The target is the nitrogen fixation protein NifHD from Bacillota.

Target sequence: MIEIKAIIRREKVELVKQKLSEQGFAGLTHWHVMGRGKQKGVVIDGFCYDELPKEMIYIVVHDEDKTAVVTTIINMSKTSPKGKAGDGRIFVNHIDEGYTISTQLL

Starting nanobody, numbered sequentially along the chain: QVQLVESGGGLVQAGDSLRLSCAASGRIFIIRAVAWFRQAPGKEREFVAAIYWYDDKTYYADSVRGRFTISKDNAKNTVNLRMNSLKSEDTAIYYCAAIKLGQSSDIPDPSDYNYWGQGTQVTVSS

In silico complex, binder last:
């Protein structure tokens, strides 16, 4: 099993969730985060904000489905055909063990 | 939800080459992998080759490794099987099949495949 952590634009979350659900990946968790990029933040009313609102998506999948899920998240999170800075990042890790509280399945 | 249509079967001589195609249509975004299976008269379906839909990783049965090549044409949503150095033992009905995402599966196990084509006959004469 692998975990996939994607930090994406908040406005893209519903598109990503919908596409993943259509592919049979209904189980995911997401929450609000603030991201700091390598570039300057934004200036609003003379104040500089160096963090931007983003969304974390967390999903656990079979190893064989890694590329399908990563490709889906990339394609749904892009704001242009090739993507743009700030569209997000995806991290993939192997999970040694996982448990479902209601069924105690590993 | 996914339709698979094979083409390219026929009668050939031992040592010849042949190319099979499998056209996928419908909800192809749910596909994990596409495989070719074959069934000779009086035998069970056997795994030939598979390709993963999204990363192009391939698997081959030992009996065809080095002779057969599986590939995918993303523009046409087709999976091709190029069969070189054909032998009489390669005579069979060849089936295209697909596994969907999000399930446990064993690539060589035909019982794990959700969608099947109708098959195309390949006959290799000696």

All structures and binding outcomes here are computational predictions, and none has been measured experimentally.

The first variant carries L101→T in CDR3, where the leucine rests against target Q23, F25, D65 and A68. Predicted binding is about the same, and the starting design remains the baseline. Threonine keeps F25 and D65 and loses A68, but its new hydrogen bond to the Q23 backbone may offset the smaller nonpolar surface.

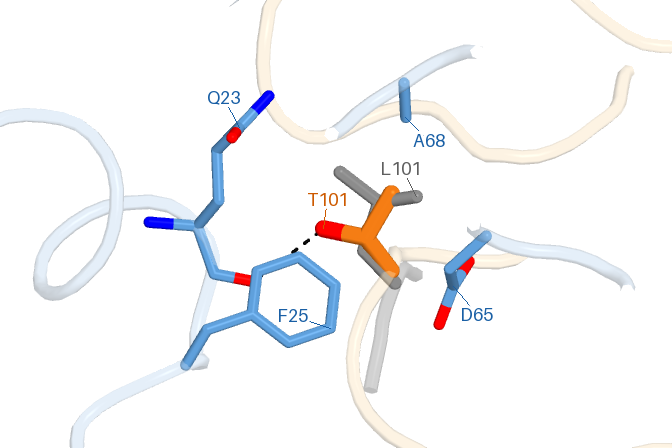
L101→T beside target Q23, F25, D65 and A68, with the old side chain gray, the new one orange and target residues blue. Throughout, dashed lines are the polar contacts of just the one model drawn; the text counts only contacts that most of the models share.

D55→S replaces a CDR2 aspartate that hydrogen-bonds to target T67, and S104→R replaces a CDR3 serine that grazes target H62. This variant is a better predicted binder and becomes the baseline. S55 lies against T67 without the hydrogen bond, and R104 still only grazes H62. These contacts do not explain the gain, and neither change can be credited alone.

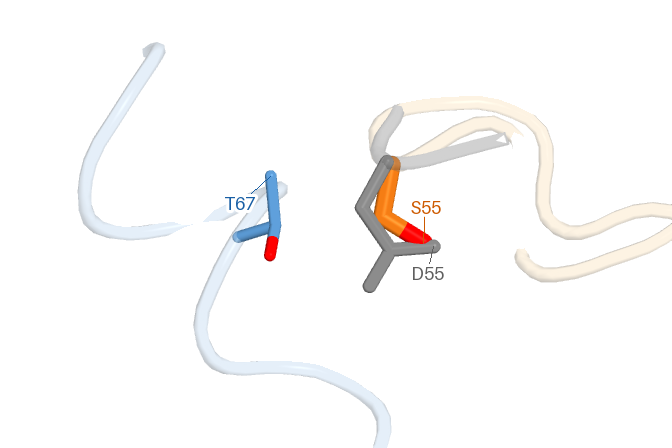
D55→S beside target T67.

Y52→M, Y54→R and G102→S come together. In CDR2, Y52 touches target E64, while Y54 hydrogen-bonds to target Q23 and covers T67 and A68. The G102 backbone bonds to target D65. The variant is expected to be a far weaker binder and is discarded. It has no reliable placement on the target, so the responsible change is unclear, although losing both aromatic rings is a plausible cause.

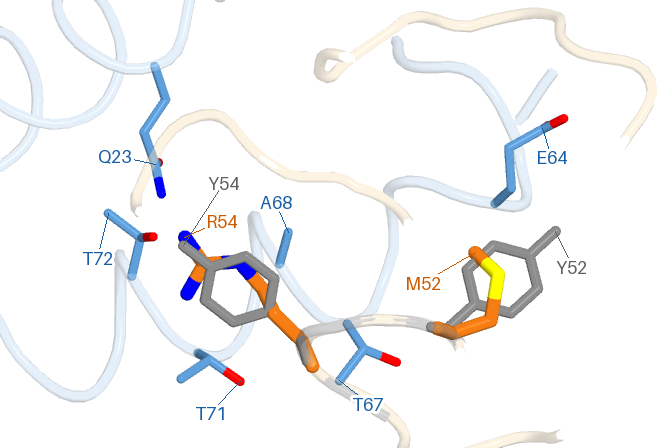
Y54→R and Y52→M laid onto the baseline pose, with target Q23, E64, T67, A68, T71 and T72.

R32→A shortens a CDR1 arginine that forms salt bridges with target E64 and D65. The result is a far poorer predicted binder, and R32 stays. No dependable complex emerges, probably because alanine has neither the charge nor the reach to pair with these neighboring acids.

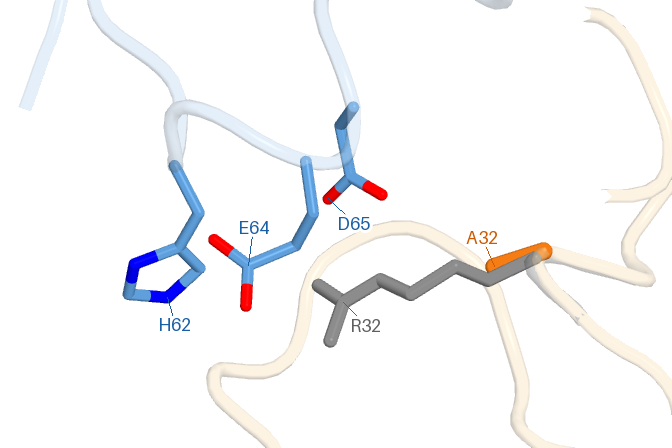
R32→A laid onto the baseline pose, with target H62, E64 and D65.

G102→N adds a side chain where glycine meets target D65 through its backbone. This variant is expected to be a stronger binder and becomes the baseline. Asparagine preserves that bond, adds a hydrogen bond to the backbone of target G24 and leans on F25. Its short amide appears well matched to this target loop.

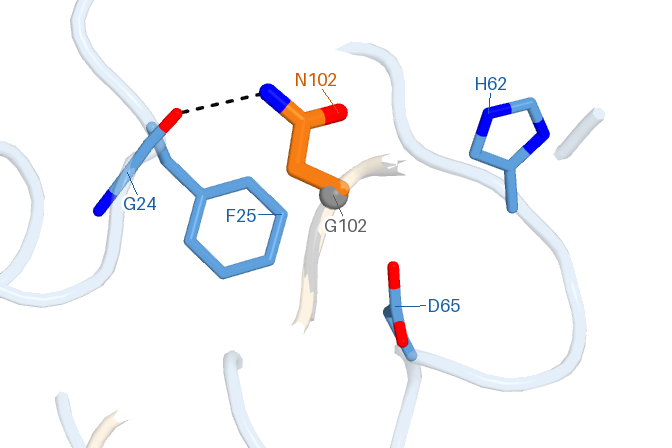
G102→N beside target G24, F25, H62 and D65.

D109→N neutralizes a CDR3 residue with no persistent target contact. Predicted binding is essentially unchanged, and D109 is retained. The asparagine also stays clear of the target, suggesting that this charge matters little.

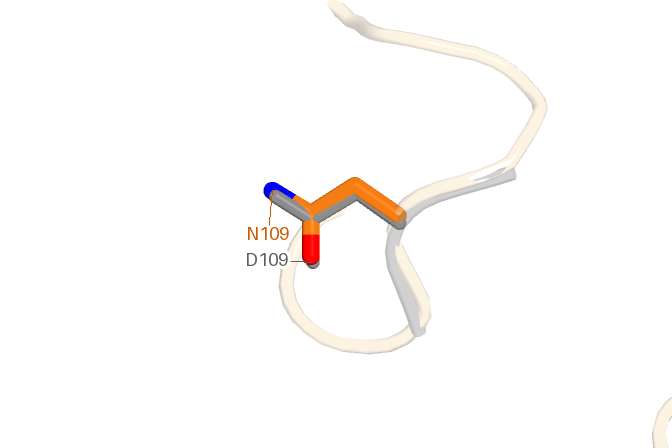
D109→N, with no target residue near enough to show.

S55→G removes a side chain lying against target T67, while L101→V shortens the leucine that meets target Q23, F25, D65 and A68. The pair gives a poorer predicted binder and is dropped. Glycine hardly reaches T67, and valine misses A68. Binder R32 and Y52 also lose their salt bridge and hydrogen bond to target E64. Together these losses may outweigh new contacts from binder F29 to target Q23 and from binder Y54 to target T71.

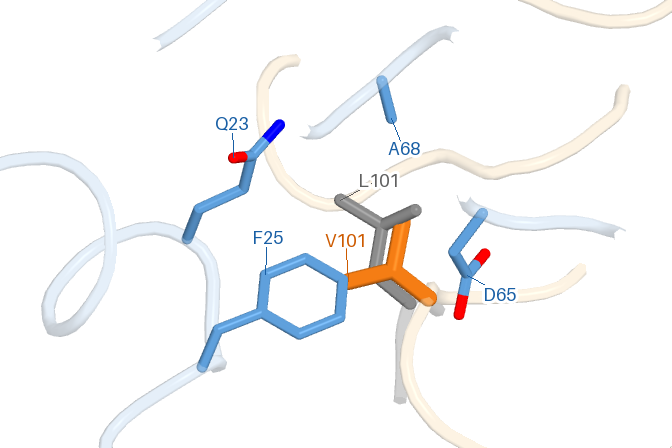
L101→V beside target Q23, F25, D65 and A68.

Y52→D and Y54→I replace the CDR2 tyrosines, which in the baseline hydrogen-bond to target E64 and Q23 respectively. The variant is expected to be a much weaker binder, so both tyrosines stay. Its position on the target is uncertain. Aspartate could repel E64, and isoleucine cannot reproduce the hydroxyl's bond, but these effects are not separated.

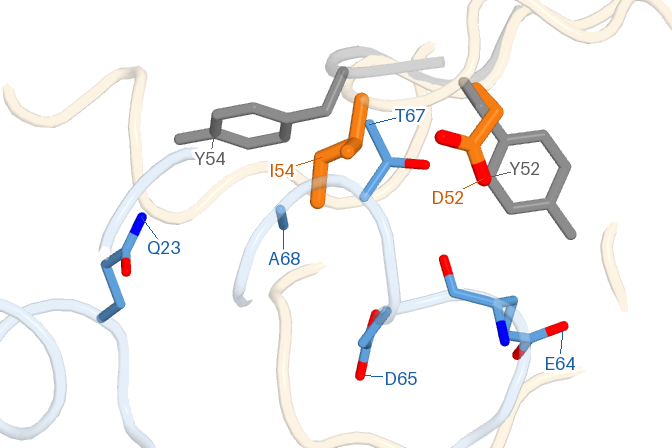
Y54→I and Y52→D laid onto the baseline pose, with target Q23, E64, D65, T67 and A68.

L101→H puts a polar ring where leucine contacts target Q23, F25, D65 and A68. It is a poorer predicted binder and is not kept. Histidine gains a hydrogen bond to D65 but loses A68, and binder F29 loses its backbone bond to Q23. The ring may fit awkwardly enough to disturb CDR1.

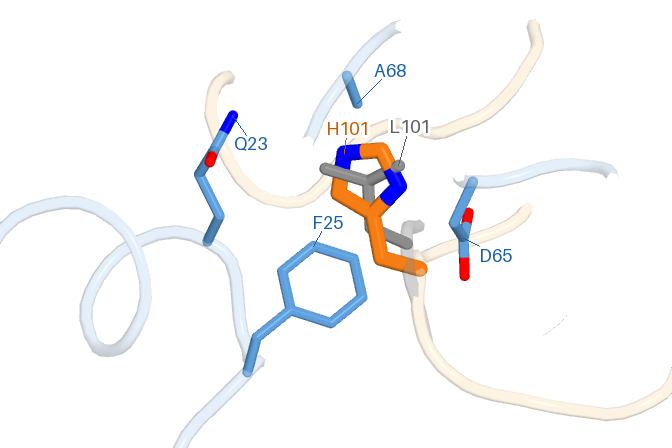
L101→H beside target Q23, F25, D65 and A68.

I30→E changes a CDR1 residue that skims target E22 and Q23, and Y54→R replaces the tyrosine spanning target Q23, T67 and A68. A far poorer predicted binder results, leaving the baseline as it is. With no trustworthy complex to inspect, repulsion from E22 and loss of the tyrosine's fit are both possible causes.

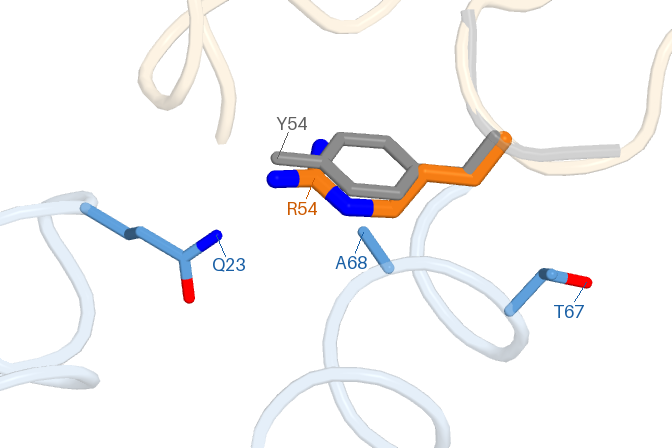
Y54→R laid onto the baseline pose, with target Q23, T67 and A68.

L101→Q and N102→S alter the CDR3 pair that covers target Q23 to F25, D65 and A68. This variant is expected to be a far weaker binder and is set aside. It cannot be placed with confidence. Glutamine may be too polar for the leucine's site, and serine may be too short to reach the G24 backbone.

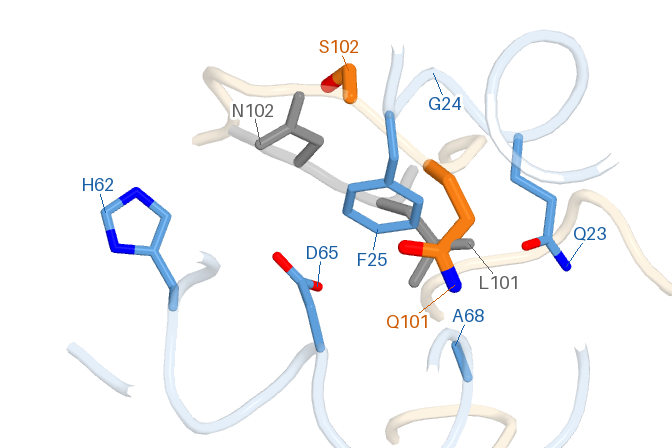
L101→Q and N102→S beside target Q23, G24, F25, H62, D65 and A68.

I28→T in CDR1 accompanies D106→N and P108→S in CDR3, all at positions without lasting target contact. The variant is a better predicted binder, and all three changes enter the baseline. The new residues make no steady contact either, so the interface does not explain the gain. An effect on loop shape or overall charge is possible.

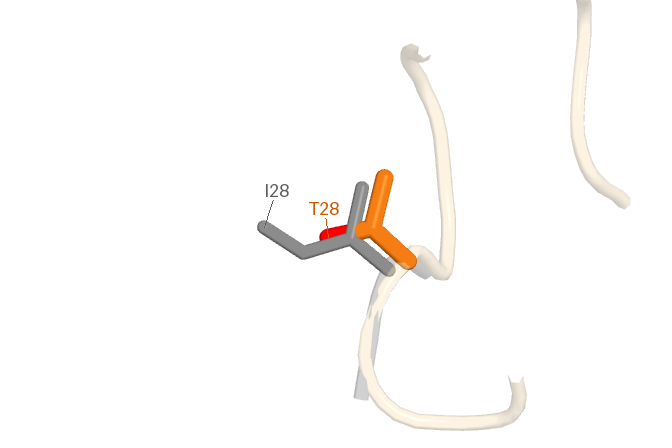
I28→T, with no target residue near enough to show.

I30→T, R32→Y and R104→G are combined. I30 skims target E22 and Q23, R32 pairs with target E64 and D65, and R104 brushes target H62. The combination is a much poorer predicted binder and is rejected. No reliable binding mode appears. Given R32→A, losing the salt bridges could be sufficient, though the other changes may contribute.

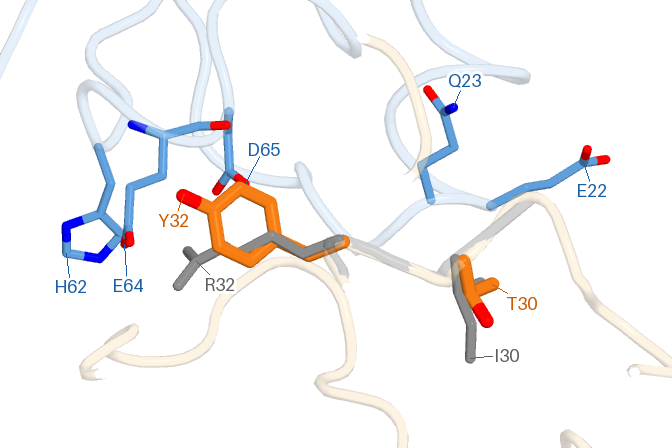
R32→Y and I30→T laid onto the baseline pose, with target E22, Q23, H62, E64 and D65.

R32→N alone exchanges the arginine bridging target E64 and D65 for a neutral amide. It is expected to be a far weaker binder, and arginine is retained. The complex is again uncertain, suggesting that hydrogen-bonding ability cannot substitute for a long, positively charged side chain here.

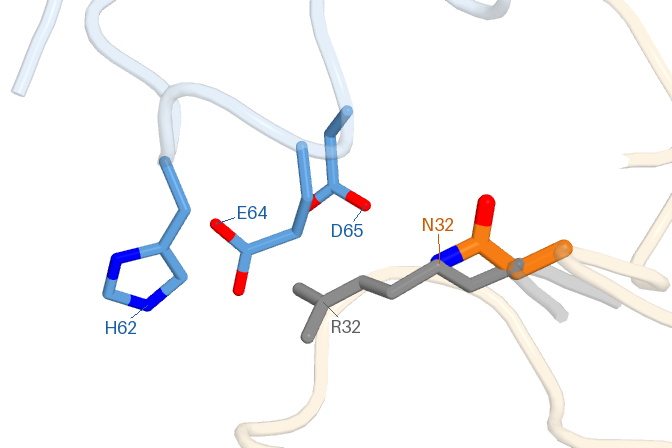
R32→N beside target H62, E64 and D65.

N102→M replaces the amide bonded to the backbone of target G24, and Q103→Y replaces a glutamine in slight contact with target H62. The variant is a far poorer predicted binder and is not adopted. Methionine lies against G24 and F25 and keeps the backbone bond to D65, but the G24 hydrogen bond disappears. Y103 remains marginal. The missing bond is a likely cause, although the tyrosine cannot be excluded.

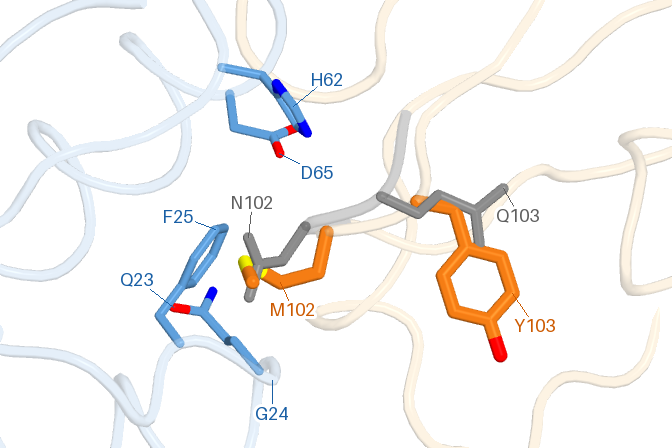
N102→M and Q103→Y beside target Q23, G24, F25, H62 and D65.

R27→H, F29→N and Y54→R affect residues around target E22 and Q23. R27 bonds to the E22 backbone, F29 rests on E22 and bonds to Q23 through its own backbone, and Y54 also bonds to Q23. This variant is expected to be a much weaker binder and is discarded. It has no convincing placement, perhaps because so much of the hold on this helix end changes at once.

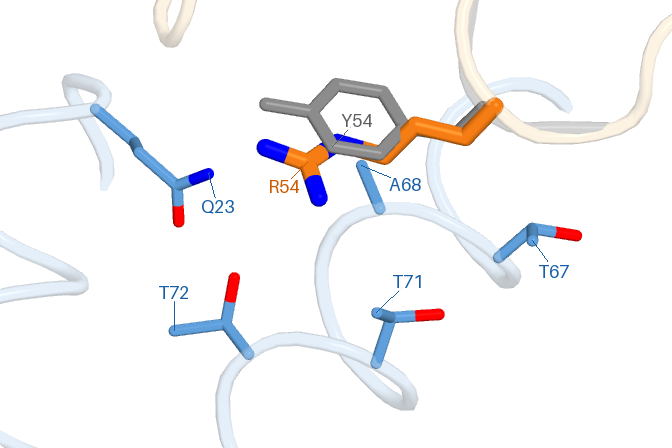
Y54→R laid onto the baseline pose, with target Q23, T67, A68, T71 and T72.

L101→Y introduces an aromatic side chain where leucine sits among target Q23, F25, D65 and A68. The outcome is a far poorer predicted binder, so leucine stays. No dependable complex is obtained, and the ring is probably too large for a site that accepts leucine or threonine.

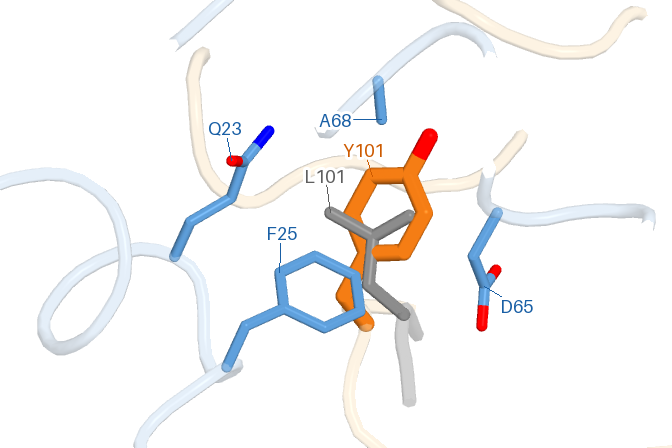
L101→Y beside target Q23, F25, D65 and A68.

Y52→F removes the hydroxyl from the tyrosine bonded to target E64, while S105→N changes a CDR3 serine that grazes the same glutamate. The variant is expected to be a weaker binder and is not carried forward. Phenylalanine still touches E64 without the hydrogen bond, N105 has no steady contact, and binder F29 gains contact with target K19. The lost bond is a plausible reason, but it is not tested alone.

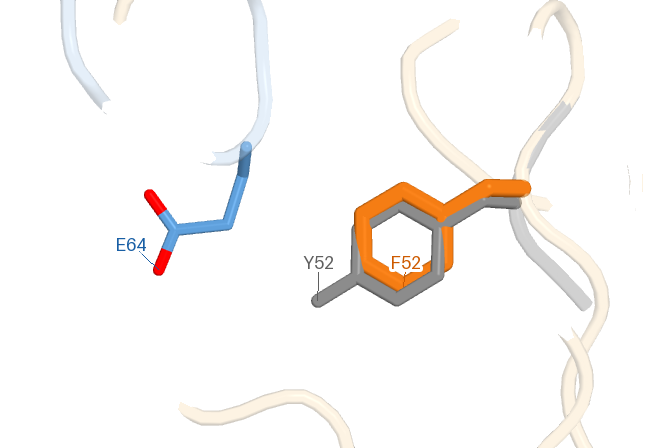
Y52→F beside target E64.

L101→Y and N102→M together replace the leucine reaching target F25 and A68 and the asparagine bonded to target G24. This is a much poorer predicted binder, and the baseline stands. As with L101→Y alone, the binder cannot be reliably placed, and methionine does not appear to relieve the presumed crowding.

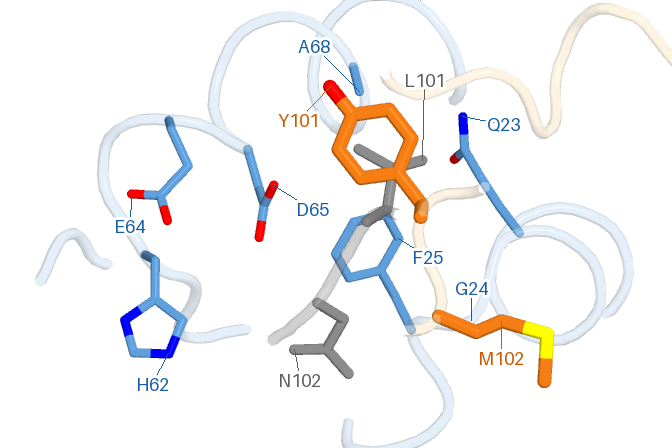
L101→Y and N102→M beside target Q23, G24, F25, H62, E64, D65 and A68.

The best design carries I28→T, D55→S, G102→N, S104→R, D106→N and P108→S. It is expected to be a far stronger binder than the starting nanobody, and its interface is modelled with confidence. Of these changes, only G102→N is tested by itself.

Final sequence: QVQLVESGGGLVQAGDSLRLSCAASGRTFIIRAVAWFRQAPGKEREFVAAIYWYSDKTYYADSVRGRFTISKDNAKNTVNLRMNSLKSEDTAIYYCAAIKLNQRSNISDPSDYNYWGQGTQVTVSS

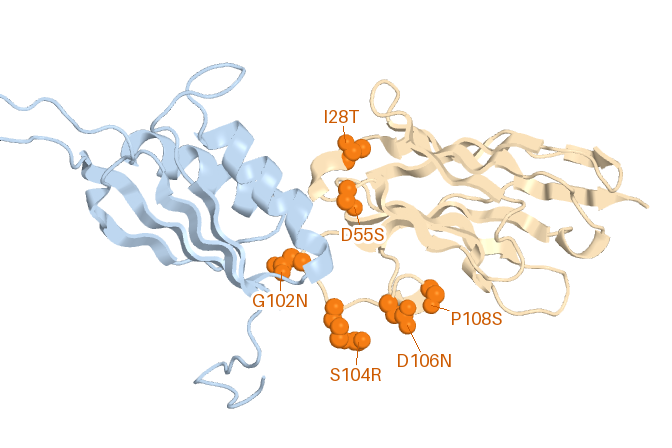
The final complex, with the target pale blue, the binder pale orange and side chains that differ from the start as orange spheres.

The predictions favor a binder that engages both the target's E22 to F25 segment and the helix bearing E64, D65, T67 and A68. The clearest preference is for arginine at binder position 32, facing the acidic pair. Position 101 suits leucine against F25 and A68, with threonine tolerated, and position 102 suits asparagine, whose amide reaches the G24 backbone. Tyrosines at 52 and 54 supply rings and hydrogen bonds to target E64 and Q23, although their support comes from combined changes. Binder R27 and F29 hold target E22 and Q23, and a small serine at 55 suffices against T67.

The predictions disfavor neutral replacements for R32 and rings at 101. Less directly, they also disfavor serine or methionine at 102 and replacing either contacting CDR2 tyrosine. Loop positions outside these main contacts leave room for predicted gains, even where no new contact accounts for them.